The target is a Rap1a immunity protein domain-containing protein from Sphingopyxis sp. RIFCSPHIGHO2_12_FULL_65_19.

Target sequence: MLAAALLVLPSSAHAEATGREFLQNIDKGGESAEVYKLALFAYSTGIGWAHSAMTNDGAAPAYCVPDTLSITADQVLSMVREAVKAQPELKELPAGLVVWAAYLYTFPCRP

Starting nanobody, numbered sequentially along the chain: EVQLVESGGGLVQAGGSLRLSCVASGITRKRLLLAWYRQPPGNERDWVATIAGGSTFYADSVKGRFTVSRDNAKNTLYLQMNSLEPEDTATYYCWDVQNRIWGQGTLVTVSS

In silico complex, binder last:
């Protein structure tokens, strides 16, 4: 019983946690919520560095964050919540893709 | 208006292959995040595969058997499905996330 439960939990948690799993764990609060918020922010940081590298190399931007805006962990969470509210099926995607979708939703470039 | 039309579904025996197509028209926004979802009979829609820019991502249940791809000149998203199993039976939908539109679905039935 205990051994089977332990094997299920570690084995099943893992290839790619979804946006649903992230938001559920954040909504529970407590010690794990801060870990999940930090992980969303880590996705955001990685996306931002890769995006900047591509645009500095001449690629057209995928999204357009105002120059004066600094994006915090709480803002990433807010962006994710709003994107999922608008299109709930986003939360079934891997969490990194949900953060990507949240940037596209929140910061469309002007035509 | 933006429209997505899936095609290529049908009845196939286990172990077989199908290629689904999703043709878009009336596009007004960038198409940087496109996905396939499926809805098995009596169940909710499940994510299958995503193409984001030049990268592809797959649900564990289809990894190694399904391939998502796109042809930008034809505004077409593809799903190549190999080694089909009865549990792949579902209506398959394409989704253009930025244009906020779903296709009407194409039914895939995999018989044993």
């Amino acid at each position: 019983m205990l051994a089977a439960a332990l094997l299920v939990l570690p084995s099943s948690a893992h290839a790619e946690a979804t946006g649903r799993e992230f938001l559920q764990n954040i909504d529970k609060g407590g010690e794990s919520a801060e870990v999940y918020k930090l992980a969303l922010f880590a996705y955001s940081t990685g996306i931002g560095w890769a995006h900047s590298a591509m645009t500095n190399d001449g690629a057209a931007p995928a999204y357009c964050v105002p120059d004066t805006l600094s994006i915090t962990a709480d803002q990433v969470l807010s962006m994710v919540r709003e994107a999922v509210k608008a299109q709930p099926e986003l939360k079934e995607l891997p969490a990194g893709l949900v953060v990507w979708a949240a940037y596209l939703y929140t910061f469309p470039c002007r035509p | 208006e933006v429209q997505l039309v899936e095609s290529g579904g049908g009845l196939v025996q286990a172990g077989g292959s199908l290629r689904l197509s999703c043709v878009a028209s009336g596009i007004t926004r960038k198409r940087l995040l496109l996905a396939w979802y499926r809805q098995p009979p009596g169940n909710e829609r499940d994510w299958v595969a995503t193409i984001a820019g030049g990268s592809t991502f797959y649900a564990d249940s289809v990894k190694g058997r399904f391939t998502v791809s796109r042809d930008n000149a034809k505004n077409t998203l593809y799903l190549q499905m190999n080694s089909l199993e009865p549990e792949d039976t579902a209506t398959y939908y394409c989704w253009d996330v930025q244009n906020r539109i779903w296709g009407q679905g194409t039914l895939v039935t995999v018989s044993s």

Every structure and binding effect we discuss is a computed prediction, not a measurement.

## Round 1: L32Y

Following L32Y, the binder is predicted to hold the target about as tightly as before. In CDR1, Leu32 touches the target's Ala62, and the larger tyrosine also reaches Trp100. However, the binder's Lys30 loses its hydrogen bond to the backbone of target Pro61, perhaps offsetting the gain. The starting design remains our parent sequence.

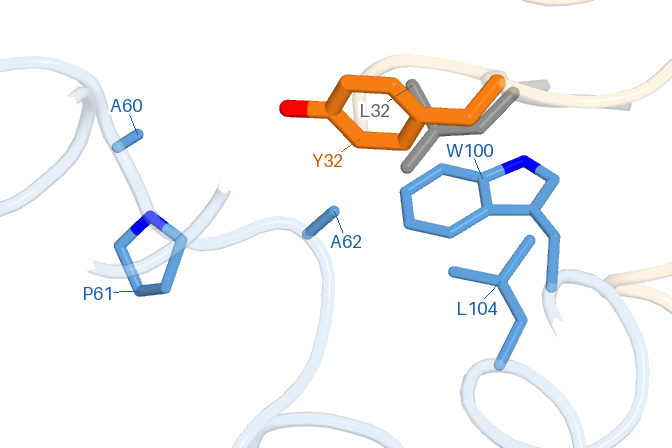
L32Y beside target Ala62 and Trp100, with the old side chain gray, the new one orange and target residues blue. In every panel, a dashed line is a polar contact in that particular model; the discussion ignores those that don't recur across predictions.

## Round 2: L32Y+G53L

Next we look at L32Y+G53L, and the predicted call is enhanced binding. Gly53 in CDR2 has no steady contact, whereas leucine meets the target's Met54. Tyr32 now also reaches target Leu104 and forms a backbone hydrogen bond to Trp100. Since L32Y alone is neutral, Leu53 seems to make the difference, possibly by helping the tyrosine settle. This becomes the parent sequence.

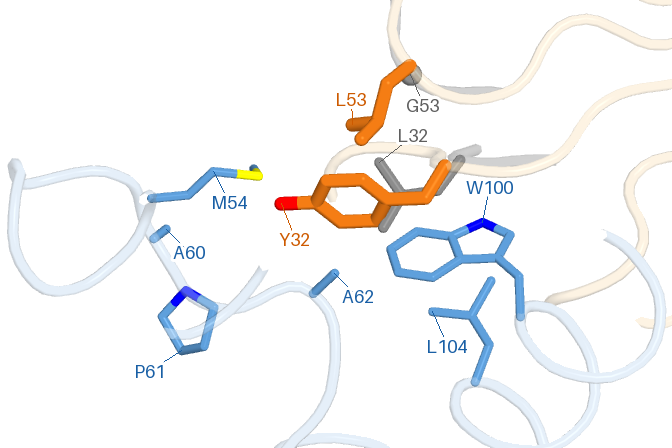
L32Y+G53L with target Met54, Ala62, Trp100 and Leu104.

## Round 3: S55G+V97F

If we make S55G+V97F, predicted binding is poorer. Position 55 in CDR2 makes no steady contact either way. In CDR3, phenylalanine covers the target's Gln87, Leu90, Ala101, Leu104 and Tyr105, but valine's backbone hydrogen bond to Gln87 disappears. The binder also shifts, breaking hydrogen bonds from its Tyr32 and Tyr37.

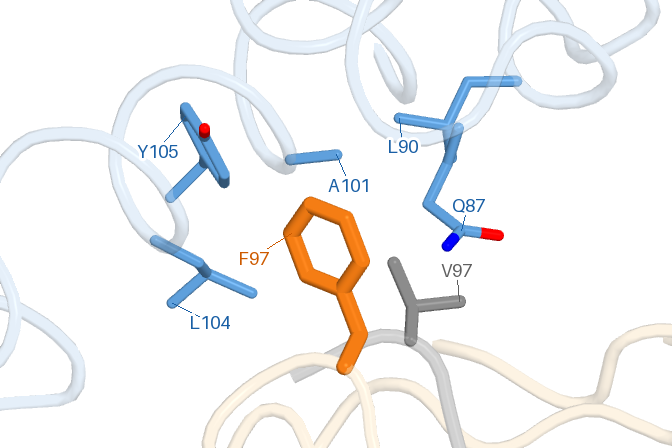
V97F with target Gln87, Leu90, Ala101, Leu104 and Tyr105.

## Round 4: V97F

My one-word prediction for V97F alone is "worse". The ring finds the same patch, the binder moves again, and the backbone hydrogen bonds to target Gln87 and Trp100 are lost. So the setback does not need S55G. In this setting, fitting the ring apparently disturbs the rest of the interface.

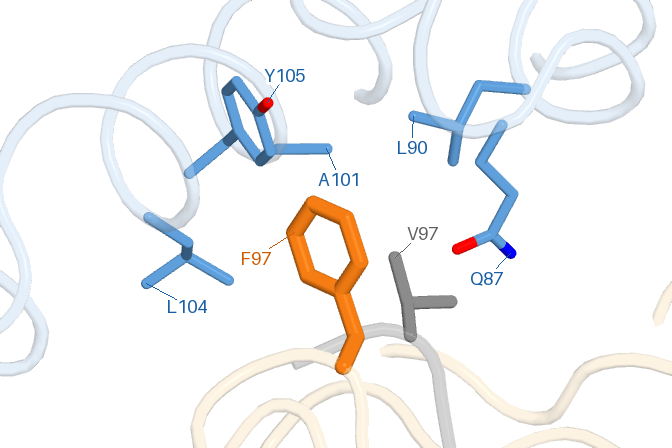
V97F near target Gln87, Leu90 and Tyr105.

## Round 5: Y32S

The modelled Y32S variant seems to bind less strongly than the parent sequence. Serine gives up tyrosine's contacts with target Ala62, Trp100 and Leu104, and the binder's neighboring Leu33 loses contacts too. A small polar side chain probably leaves this hydrophobic surface uncovered.

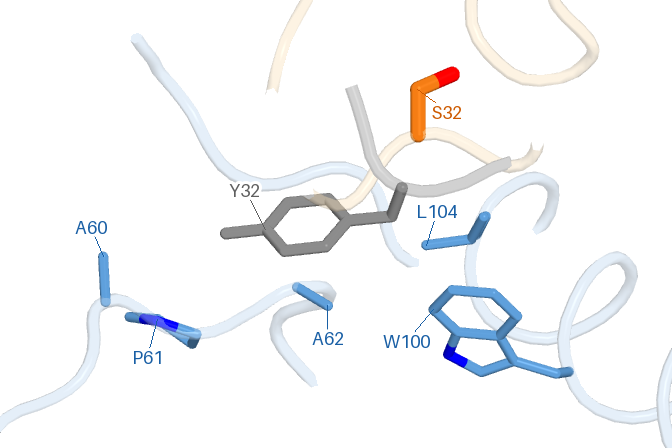
Y32S with target Ala62, Trp100 and Leu104.

## Round 6: T50A+V97F

With T50A+V97F, the predicted interaction gains strength over the parent sequence. Thr50 in CDR2 rests against the target's Leu97, which alanine only grazes. Phe97 covers its hydrophobic patch, this time keeping the backbone hydrogen bond to Gln87 without displacing the binder. Alanine apparently lets the ring be accommodated, though we have not seen T50A alone. We carry both forward.

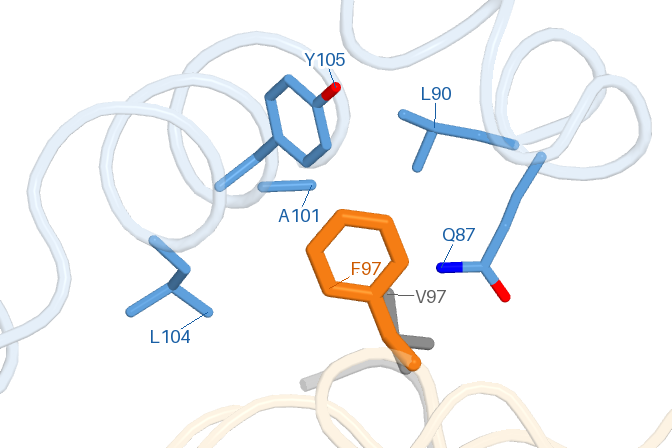
V97F against target Gln87, Leu90, Ala101, Leu104 and Tyr105.

## Round 7: L33V+W95F

Following L33V+W95F, we expect far weaker binding. In the parent sequence, Leu33 in CDR1 touches target Leu93, Leu97 and Ala101, while Trp95 in CDR3 touches Leu90 and hydrogen-bonds to Gln87. With both shortened, no reliable binding arrangement emerges, so we cannot trace the loss to particular contacts.

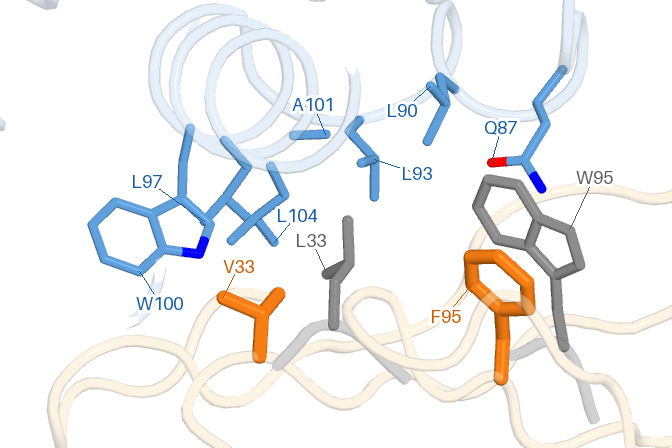
L33V+W95F with target Gln87, Leu90, Leu93, Leu97 and Ala101.

## Round 8: W95F

Taking W95F by itself, the prediction is reduced binding. Phenylalanine still touches the target's Gln87, but lacks tryptophan's ring NH for the hydrogen bond and no longer reaches Leu90. The milder loss suggests that L33V adds to the damage in the previous round.

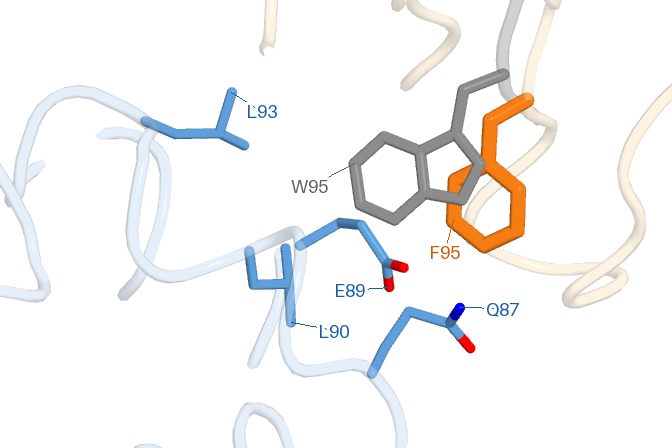
W95F with target Gln87 and Leu90.

## Round 9: Y32F

If Y32F is made, predicted binding is comparable. Phenylalanine keeps the contacts with target Ala62 and Leu104 and the backbone hydrogen bond to Trp100, so the hydroxyl looks dispensable. The parent sequence keeps its tyrosine.

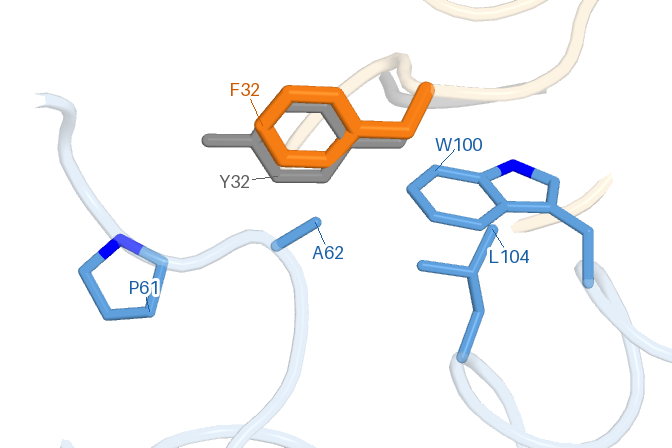
Y32F with target Ala62, Trp100 and Leu104.

## Round 10: Y32I+A50M

I would sum up the prediction for Y32I+A50M as "much worse". Isoleucine only brushes target Ala62 and Trp100, losing the backbone hydrogen bond. Met50 reaches target Leu93, while the binder shifts and its Leu33 loses Leu93 and Ala101. Poor coverage at 32 and crowding at 50 could both contribute.

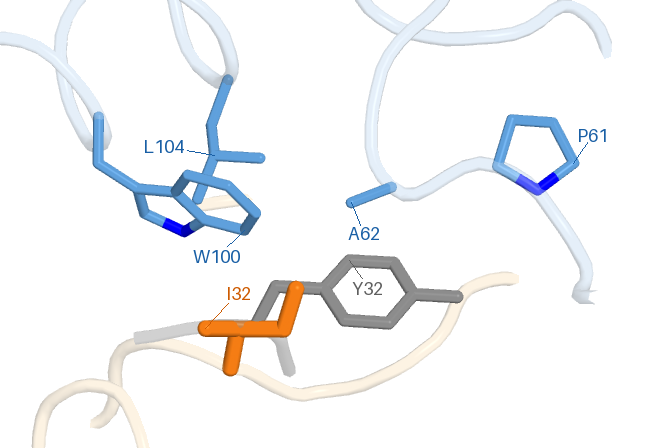
Y32I with target Ala62, Trp100 and Leu104.

## Round 11: A50V+L53M

The A50V+L53M variant appears, by prediction, to bind about as strongly as the parent sequence. Val50 touches target Leu93 and Leu97, and Met53 adds Ala62 to Met54 and Trp100. Against that, the binder's Asp46 approaches the like-charged target Glu92, which may cancel the gains. Valine is about threonine's size, so size alone cannot explain position 50. We keep neither substitution.

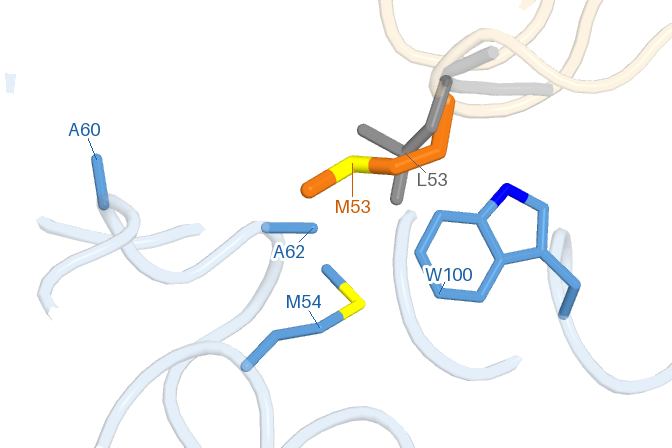
L53M with target Met54, Ala62 and Trp100.

## Round 12: F57W

With F57W, the modelled interaction keeps its strength. Either ring at this CDR2 position lies against the target's Leu97, and the larger one finds no new partner. We stay with phenylalanine.

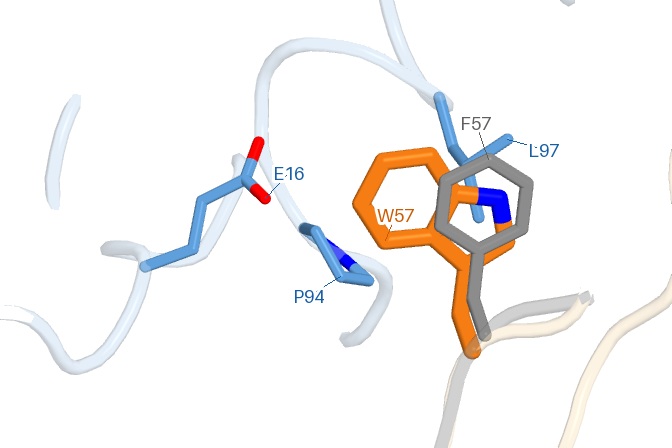
F57W near target Pro94 and Leu97.

## Round 13: Y32R+R100Q

Following Y32R+R100Q, the binder is expected to bind less tightly. Arg32 still touches target Ala62 and Leu104, but trades the backbone hydrogen bond to Trp100 for a bond to Pro61's backbone. In CDR3, Gln100 touches target Gln87 as arginine does. Placing charge on a hydrophobic patch may be costly, but we cannot separate the substitutions.

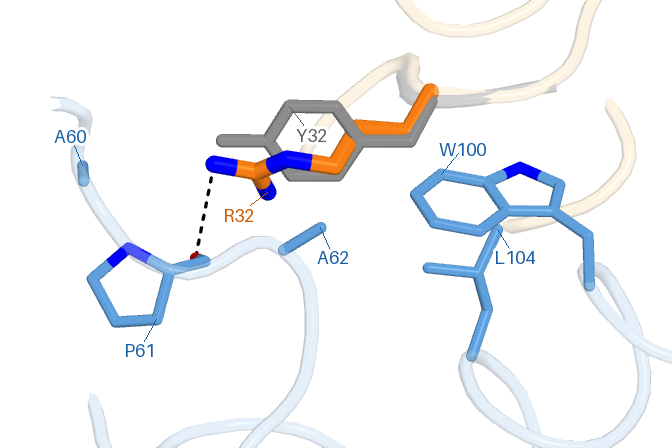
Y32R with target Pro61, Ala62, Trp100 and Leu104.

## Round 14: F57L+F97N

For F57L+F97N, the predicted call is sharply reduced binding. Leu57 retains target Leu97 and adds Pro94. Asn97 keeps the backbone hydrogen bond to Gln87 but abandons the ring's whole patch, from target Leu90 to Tyr105. That lost hydrophobic coverage is the likelier cause, though it is not tested alone.

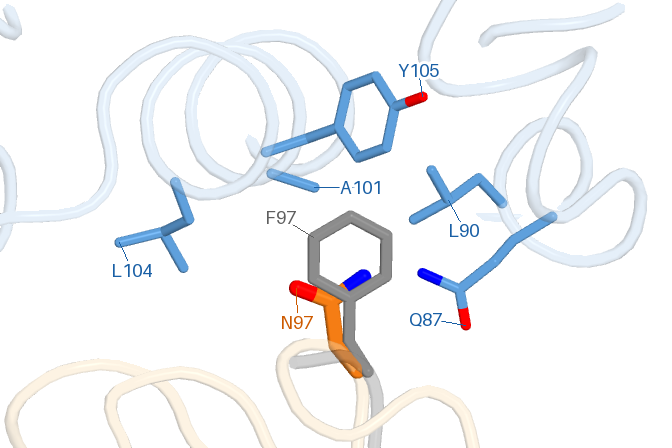
F97N with target Gln87, Leu90, Ala101, Leu104 and Tyr105.

## Round 15: Y32W+L53V

If we make Y32W+L53V, the model expects poorer binding. Trp32 preserves tyrosine's contacts, while the shorter Val53 keeps target Trp100 but loses Met54. This hints that reach matters at 53, although tryptophan's bulk could also carry a cost.

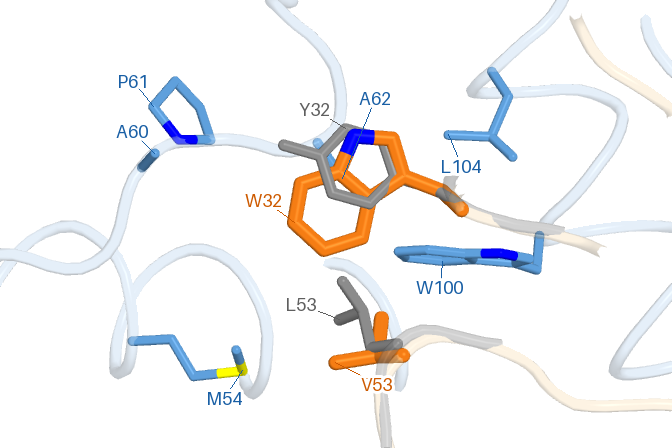
Y32W+L53V with target Met54, Ala62, Trp100 and Leu104.

## Round 16: Y32R+F97L

In brief, the prediction for Y32R+F97L is "far worse". Arg32 again bonds to the backbone of target Pro61 instead of to Trp100. Leu97 of the binder retains target Leu90, Ala101 and Leu104, but no longer lies against Gln87 or Tyr105. The drop exceeds that of the other Arg32 variant, suggesting that leucine cannot replace the ring.

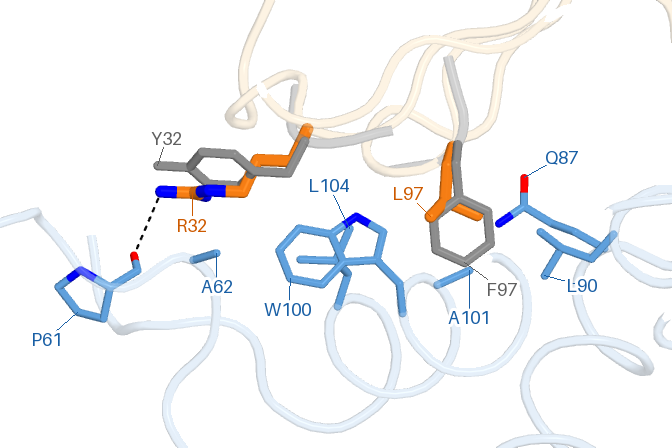
Y32R+F97L with target Pro61, Gln87, Leu90, Trp100 and Leu104.

## Round 17: Y32G

The Y32G variant seems, in the model, to bind less strongly than the parent sequence. Glycine loses target Ala62 and the hydrogen bond to Trp100, and scarcely meets Leu104. As with serine, the binder's Arg31 steps in at target Ala60 and Ala62, apparently without making up for the ring.

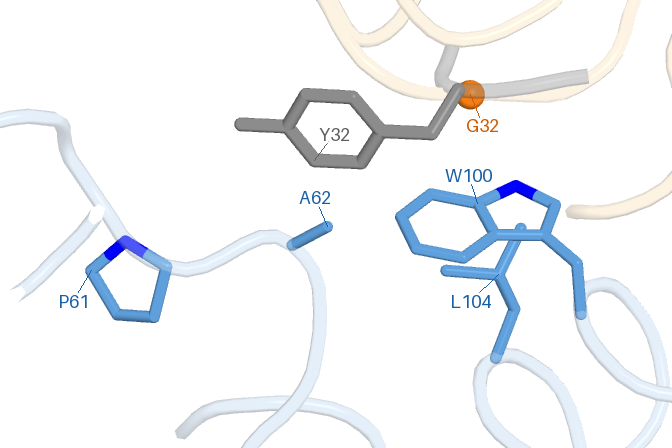
Y32G with target Ala62, Trp100 and Leu104.

## Round 18: K30P

With K30P, the predicted interaction gains strength. Neither lysine nor proline at this CDR1 position makes steady contact with the target here, so contacts do not explain the result. Proline might stiffen the loop that presents Tyr32 and Leu33. This becomes the parent sequence.

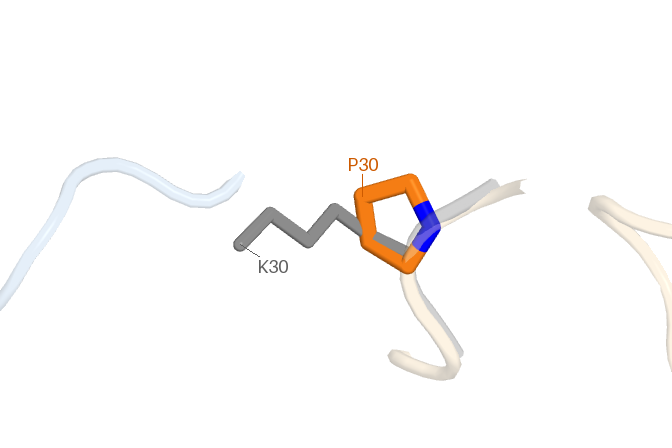
K30P, with no target residue close enough to be drawn.

## Round 19: L33F+R100H

Following L33F+R100H, we expect the binder to hold less tightly. Phe33 spreads across target Leu90, Leu93, Leu97, Trp100 and Leu104 but loses Ala101, and the binder's Phe97 loses Leu104. His100 keeps target Gln87 but not Tyr105. Competition between the rings or the shorter reach at 100 could be responsible.

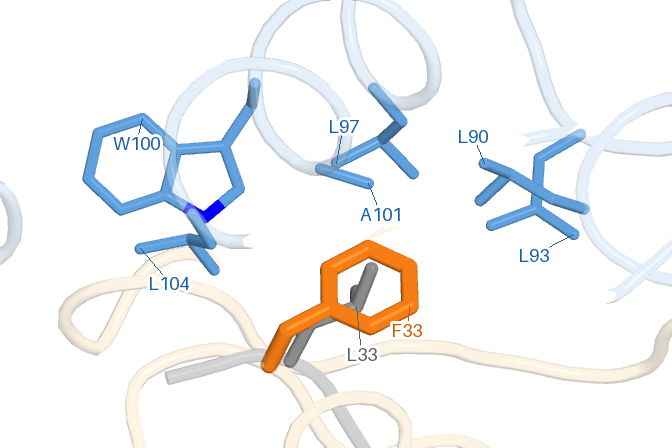
L33F with target Leu90, Leu93, Leu97, Trp100, Ala101 and Leu104.

## What this target wants

Our best design comes from round 18 and carries K30P+L32Y+T50A+G53L+V97F. It is predicted to bind far better than the starting nanobody, with a confidently modelled interface.

Final sequence: EVQLVESGGGLVQAGGSLRLSCVASGITRPRYLLAWYRQPPGNERDWVAAIALGSTFYADSVKGRFTVSRDNAKNTLYLQMNSLEPEDTATYYCWDFQNRIWGQGTLVTVSS

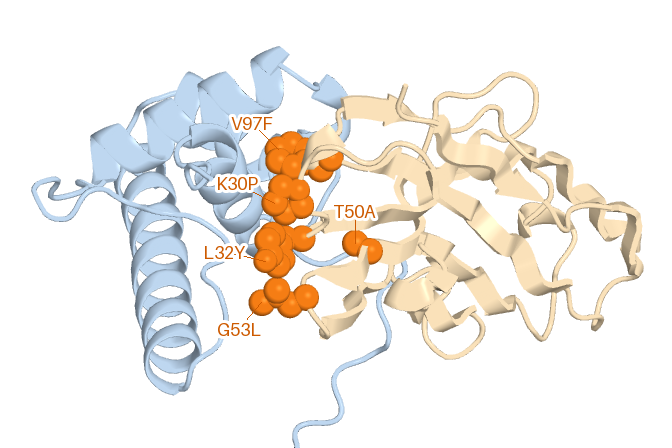
The final complex, with the target pale blue, the binder pale orange and side chains that differ from the start as orange spheres.

The predictions favor hydrophobic coverage of the target's helical surface from Leu90 to Tyr105, held by hydrogen bonds to Gln87, Glu89 and Trp100. In the binder's CDR3, they favor Trp95, which can bond to target Gln87, and Phe97, whose benefit appears in combination with Ala50. In CDR1, they favor tyrosine or phenylalanine at 32, leucine at 33 and proline at 30. In CDR2, they favor a long aliphatic side chain at 53, leucine or perhaps methionine, to reach target Met54, while 57 accepts phenylalanine or tryptophan. The framework's Tyr37, Trp47 and Trp102 also contact the target but are never varied.

The predictions argue against serine or glycine at 32, phenylalanine at 95, and Phe97 alongside Thr50. Less certainly, because these substitutions come in pairs, they discourage isoleucine or arginine at 32, resizing Leu33, methionine at 50, valine at 53, asparagine or leucine at 97, and replacing Arg100. Throughout, extra contact is no guarantee of better predicted binding, especially when it displaces the binder or costs a hydrogen bond.